# Substitutions in a minibinder against trafficking protein particle complex subunit 2-like protein

A tyrosine stands out from a helix of the target, trafficking protein particle complex subunit 2-like protein from Cryptophyceae, and two helices of a 94-residue minibinder rest against it. All structures and binding outcomes here are computed predictions, not assay measurements.

Target sequence: MIECLCIIEKDNFPALLRVYSGGKDLNKYHYMCYCAIDIFEEKEQAARAGGVGKQVDSYLGTLYPAQEHKIHGYITNTGVRMVMILDEKDGKDGSLVKAFFKKLHSLHAECVSNPFHRDGQPIVSKKLERDLEALVRLWNSDAFSLR

Starting binder: SKIRAQQAELLDVLVKLANENAEEFKKGMPRAFKFIQELIQQIKDMIENGEDEEQTTVNLETLIEFHETMANRIFGNGKEQTAKPRKLLERIRQ

Here is the predicted structure of the unmutated complex.
């Protein structure tokens, strides 16, 4: 199941942070997202040092190993970074994870195409929230598909 | 009381580990390390003020997990570094 989704915009601003696990775990997901920022920057620096082009695939796979979580990363061609934290027992493969990120990217792109959108502020789109909730429900009910 | 003393002991061990690794953690994972320092201060305040004992223990477990993750990424020895902290956590939960 999805435990956390995060969208990180310019200047390392977490424009979206949604925690789907309840209780007293909020600090844990904040720390995981901060770990992810450091790792995104490491991979971006390595890509610049390694030559032309950033990477072949926007989906970075698992950003770092964790015992009870699967922490996936995605970076768009405009430098927006996305984090998906799964329960360790979530059995869906990387092709489904990548497909989810592509849909999340599309939702974010629709949201930021609005002329009133301001970088450095939390996302406040009701449409994004509804569509994201629907995607998360599909994922958590094993109804999510590559399309 | 006894649980608060055990929490303070566990925090002292974790602070010493963070200080020992500070240069490499700052270099390799600067944002993660800054958050570790903030969490340490939050736990100190919770212990001193007698705040939510259960949440204080949850925050200490989070600090252990985060330290293990950073130590694994930078040194490859996260479980070794956190073995003693994890024993102390188990005693708090008994």

At the start, binder Phe35 and Leu39 on helix 2 and Phe66 on helix 3 surround that tyrosine, target Tyr31. The backbone of binder Arg31 and Ala32 hydrogen-bonds to target Asp38. Each trial modifies the incumbent, the best design so far.

Trial 1. Binder Phe66→Tyr is annotated as reducing predicted affinity. The phenylalanine lies against target Tyr31, whereas the tyrosine meets target Met32 and Cys35 and hydrogen-bonds to the Met32 backbone. The binder shifts, separating its Phe35 from target Tyr34 and breaking the salt bridge from its Glu65 to target Lys28. Accommodating the hydroxyl may cost more than the new bond returns.

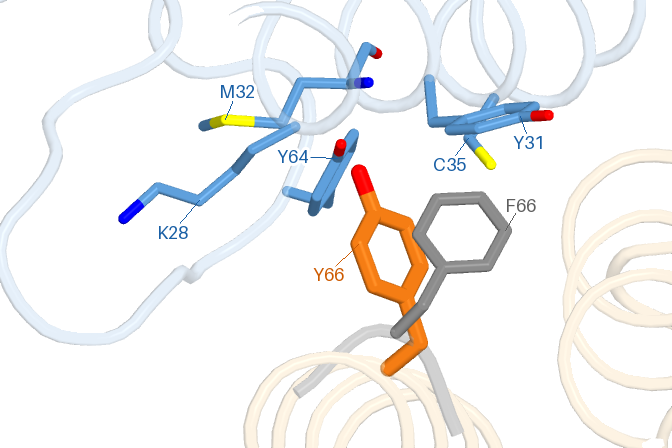
Binder Phe66→Tyr, with the old side chain gray, the new one orange, and target Lys28, Tyr31, Met32, Cys35 and Tyr64 blue. Here and below, any dashes link polar atoms that lie close in one sampled model; a bond that most other predictions lack is treated as absent in the text.

Trial 2. The modeled complex suggests that Phe66→His loosens binding. Histidine still touches target Tyr31, and binder Val58 and Thr62 gain contacts around target Asp25 and Asn27, but the salt bridge to target Lys28 again disappears. A polar ring is probably a poorer neighbor for the tyrosine than a hydrocarbon side chain.

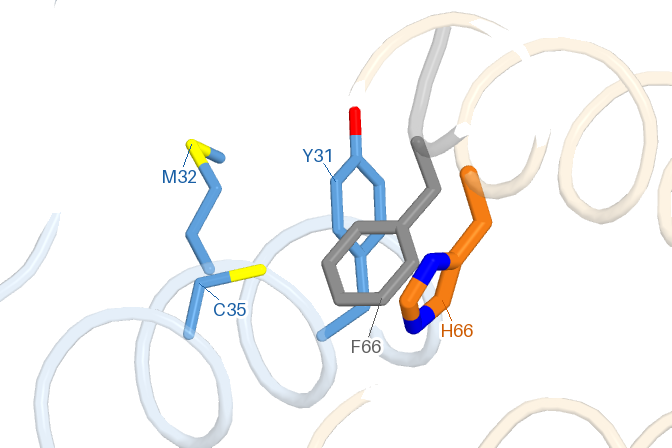
Binder Phe66→His beside target Tyr31, Met32 and Cys35.

Trial 3. Relative to the incumbent, Arg31→Gln on helix 2 makes the predicted interaction stronger. Arginine forms salt bridges with target Asp38 and Glu41. Glutamine gives these up, keeps the contact with target Ile37 and the backbone bond to Asp38, and settles against target Tyr34 and Asp38. Binder Pro30 also reaches Asp38, although binder Thr69 leaves target Tyr64. Close fit seems to matter more here than charge pairing. Gln31 is carried forward.

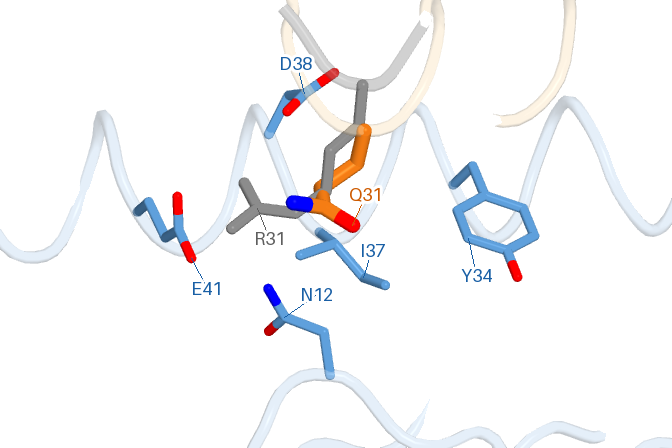
Binder Arg31→Gln with target Tyr34, Ile37, Asp38 and Glu41.

Trial 4. The predicted effect of Phe35→Leu on binding is unfavorable. From helix 2, the phenylalanine spans target Asn27, His30, Tyr31 and Tyr34, while leucine reaches only the tyrosines. Neighboring contacts rearrange, with both gains and losses. This stretch of target helix appears to need the breadth of a ring, and Phe35 stays.

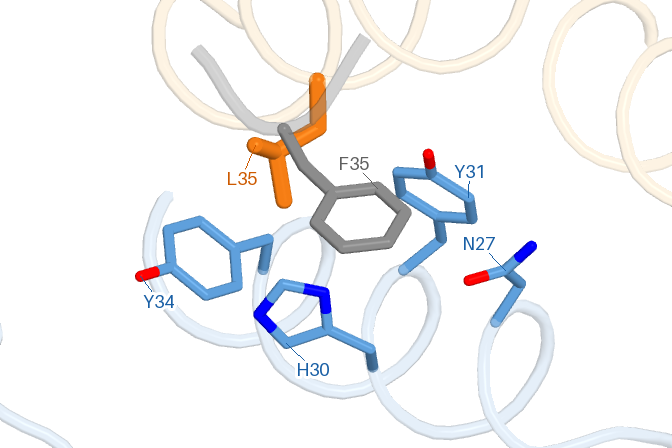
Binder Phe35→Leu facing target Asn27, His30, Tyr31 and Tyr34.

Trial 5. Ala32→Lys together with Phe66→Asn is annotated as greatly reducing predicted affinity. In the incumbent, Ala32 nestles against target Tyr31 and Cys35, and Phe66 touches target Asn27, Lys28 and Tyr31. The variant cannot be placed reliably, so its contacts are unknown. Crowding by lysine and loss of nonpolar surface are both plausible, but neither substitution can be singled out.

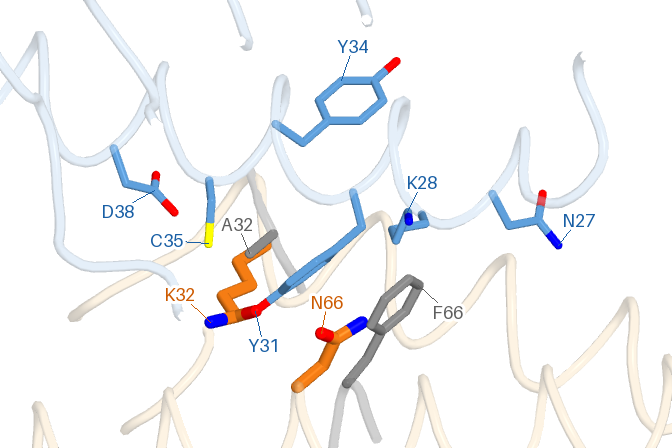
Binder Ala32→Lys and Phe66→Asn with target Asn27, Lys28, Tyr31, Cys35 and Asp38.

Trial 6. Modeling suggests that Gln31→Val combined with Phe66→Leu loosens binding sharply. The pair replaces both the glutamine beside target Tyr34, Ile37 and Asp38 and a ring beside target Tyr31. Again no trustworthy arrangement of the complex emerges, and this trial alone cannot apportion the loss.

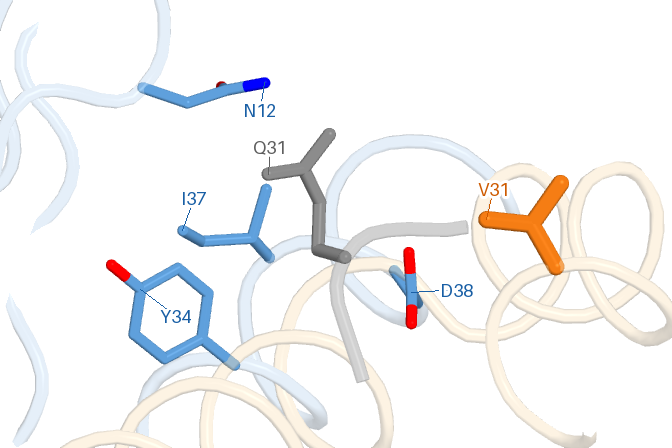
Binder Gln31→Val, with the variant laid onto the earlier design's pose, near target Asn12, Tyr34, Ile37 and Asp38.

Trial 7. Against the incumbent, Gln42→Thr on helix 2 makes the computed interaction weaker. Glutamine only grazes target Asn27, and the shorter threonine has no persistent partner. So small a change in contact hardly explains the result.

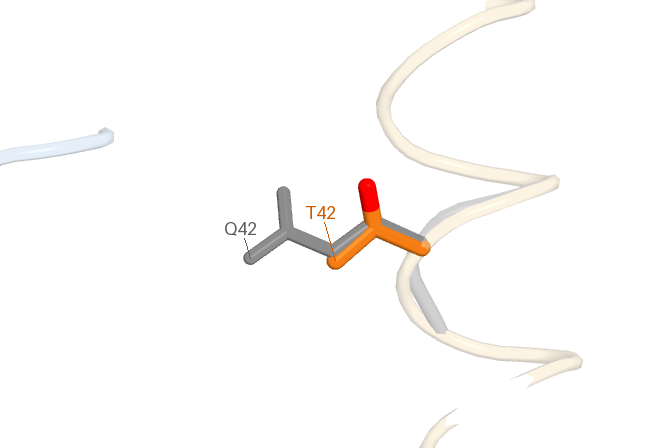
Binder Gln42→Thr, with the old binder laid onto the new pose and no target residue close enough to draw.

Trial 8. The expected effect of Ala32→Val on binding is strongly unfavorable. Valine retains alanine's contacts with target Tyr31 and Cys35 and its backbone bond to target Asp38, and adds target Tyr34. Across the interface, however, the backbone of binder Phe66 loses its hydrogen bond to Tyr31. The branched side chain may act as a wedge where the helices approach closely, so touching more of the target need not mean fitting better.

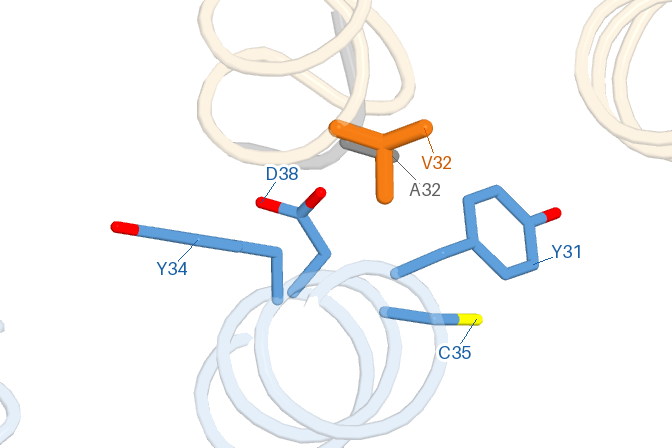
Binder Ala32→Val among target Tyr31, Tyr34, Cys35 and Asp38.

Trial 9. Ile36→Val on helix 2 is annotated as roughly neutral for predicted affinity. Both side chains touch target Tyr31, which suggests that isoleucine's extra carbon contributes little. The incumbent keeps Ile36.

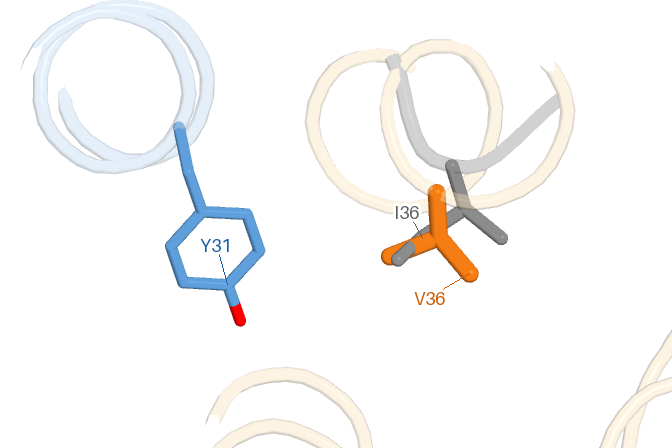
Binder Ile36→Val next to target Tyr31.

Trial 10. The modeled complex indicates that Glu65→Trp on helix 3 loosens binding. The salt bridge to target Lys28 gives way to an indole lying across target Lys28, Met32, Ala66 and His69. The binder moves and gains some contacts, but its Gln31, Ala32 and Phe35 part from target Tyr34, Tyr31 and Asn27, respectively. The bulky ring seems to claim new surface at the expense of helix 2.

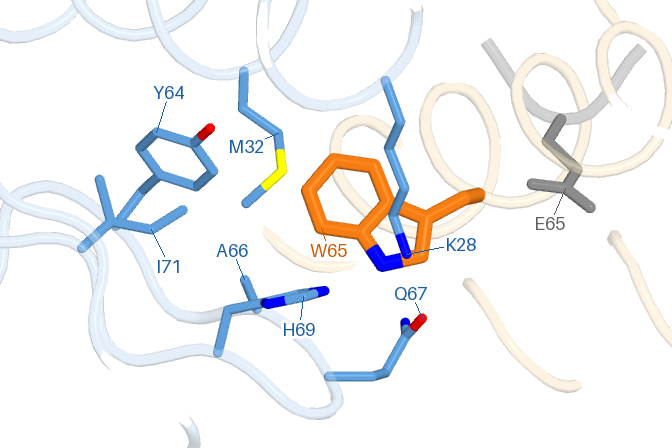
Binder Glu65→Trp with target Lys28, Met32, Tyr64, Ala66 and His69.

Trial 11. Compared with the incumbent, Gln42→Tyr makes the predicted interaction weaker. The glancing contact with target Asn27 vanishes, and the ring finds no lasting replacement. Since threonine also falls short, a flexible amide may suit this edge of the site, though the contacts offer thin evidence.

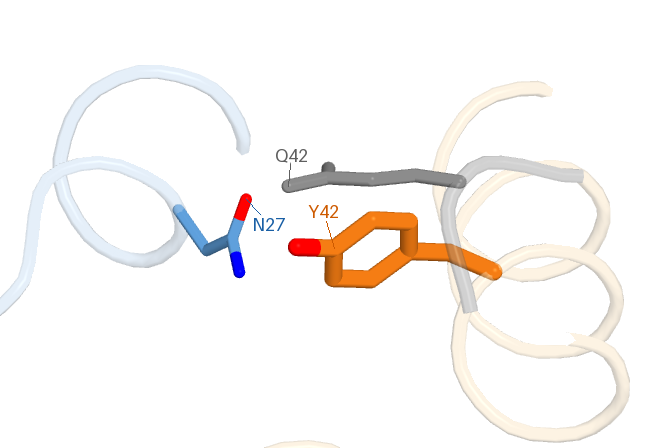
Binder Gln42→Tyr near target Asn27.

Trial 12. The computed effect of Phe66→Leu on binding is strongly favorable. Leucine keeps only the packing against target Tyr31, giving up target Asn27, Lys28 and the backbone bond to the tyrosine. Binder Pro30 and Ala32 also shed contacts, but binder Met29 reaches target Asp38, binder Leu39 meets Asn27, and binder Gln42 hydrogen-bonds to it. A smaller nonpolar side chain may let the helices seat better. In hindsight, the loss in trial 6 points to Val31, at least alongside leucine. Leu66 joins Gln31 in the incumbent.

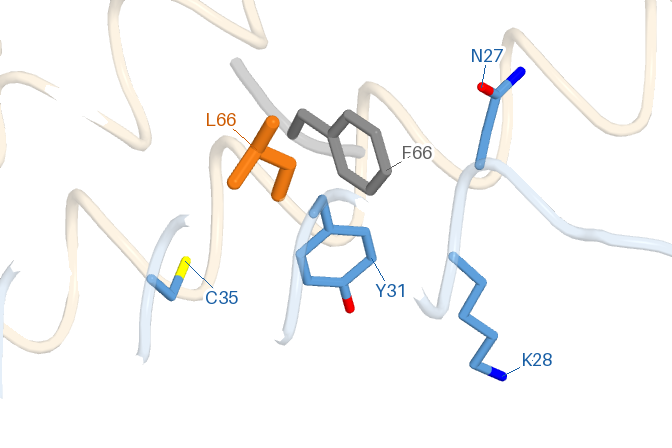
Binder Phe66→Leu with target Asn27, Lys28, Tyr31 and Cys35.

Trial 13. Phe33→Tyr with Ile36→Gln, both on helix 2, is annotated as enhancing predicted affinity. Neither position holds a steady target contact in the incumbent or the variant, and binder Thr62 loses its contact with target Lys28. The contacts do not explain the gain, although more polar side chains may suit these positions if they face solvent. Both substitutions are carried forward, with their separate effects unknown.

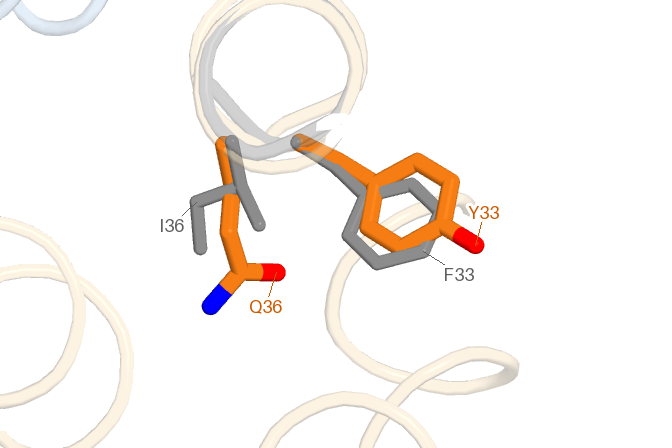
Binder Phe33→Tyr and Ile36→Gln, with no target residue near enough to draw.

Trial 14. The modeled complex suggests that the reversion Leu66→Phe loosens binding. The ring touches target Cys35 as well as Tyr31, and binder Thr62 regains target Lys28. However, binder Val58 leaves target Asp25, and binder Glu65 loses its hydrogen bond to Tyr31. This supports the inference that extra bulk here disturbs the seating of helix 3.

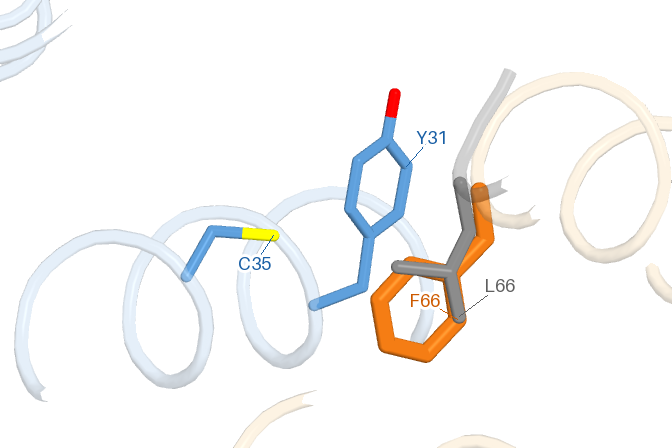
Binder Leu66→Phe beside target Tyr31 and Cys35.

Trial 15. Relative to the incumbent, Asn59→Arg on helix 3 leaves the predicted interaction about as strong. Asparagine hydrogen-bonds to target Asn27, while arginine merely brushes target Asp25 and Asn27. Binder Gln42 also loses its bond to Asn27, but binder Glu65 recovers its salt bridge with target Lys28. These changes may cancel, and Asn59 stays.

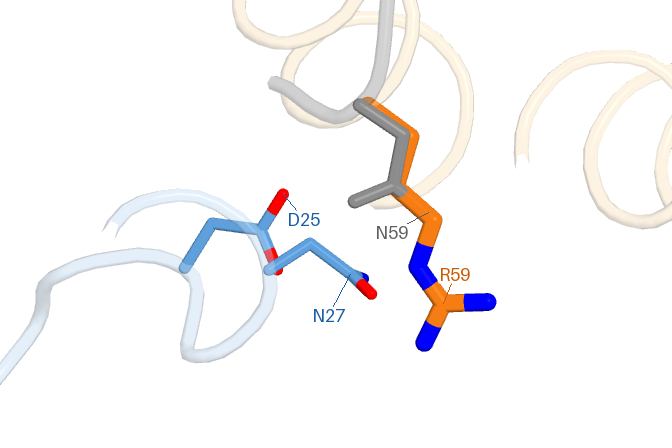
Binder Asn59→Arg near target Asp25 and Asn27.

Trial 16. The predicted effect of Glu65→Lys with Leu66→Phe is strongly unfavorable. Glutamate rests against target Tyr31 and hydrogen-bonds to it, whereas lysine pairs with target Glu68. Phenylalanine again adds target Cys35. The loss exceeds that from phenylalanine alone, suggesting that in this setting the new salt bridge is a poor exchange for glutamate's hold on the tyrosine.

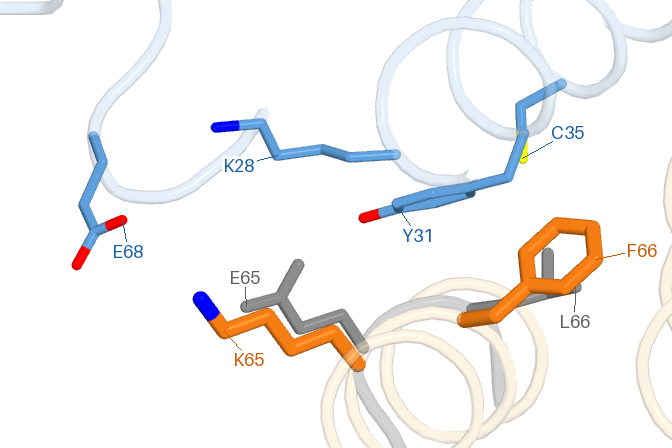
Binder Glu65→Lys and Leu66→Phe with target Lys28, Tyr31, Cys35 and Glu68.

The best design overall comes from trial 13 and carries Arg31→Gln, Phe33→Tyr, Ile36→Gln and Phe66→Leu. It is predicted to bind far better than the starting design, and its interface is modeled with confidence.

Final binder: SKIRAQQAELLDVLVKLANENAEEFKKGMPQAYKFQQELIQQIKDMIENGEDEEQTTVNLETLIELHETMANRIFGNGKEQTAKPRKLLERIRQ

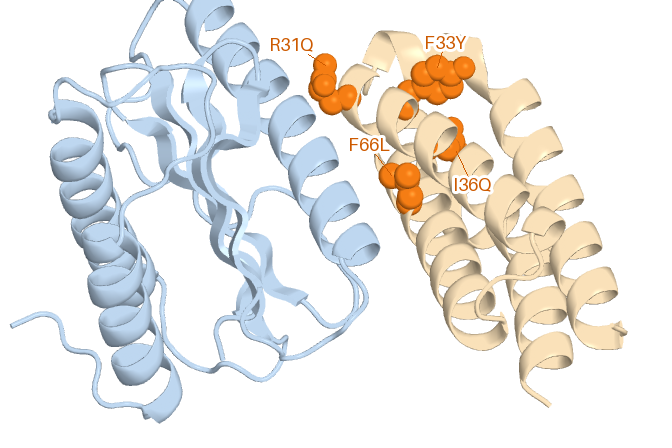
The whole final complex, with the target pale blue, the binder pale orange and the side chains that differ from the start as orange spheres.

The predictions favor a binder that encloses target Tyr31 without crowding it. On helix 3, that means leucine at position 66 in preference to any ring tried, and glutamate at 65 to hydrogen-bond to the tyrosine. On helix 2, it means a broad phenylalanine at 35, a small alanine at 32 and glutamine at 31, with the backbone of the last two bonding to target Asp38. The more polar pair Tyr33 and Gln36 is favored away from direct contact.

At one end of the site, binder Gln42 and Asn59 hydrogen-bond to target Asn27, and binder Thr62 to target Asp25. At the other, binder Arg73 pairs with target Glu42. Of these, Asn59 tolerates arginine, while Thr62 and Arg73 are untested. The predictions argue against added bulk at binder position 32, a smaller side chain at 35, tryptophan at 65, and threonine or tyrosine at 42. On the evidence of paired substitutions, they also disfavor valine at 31 and lysine at 65.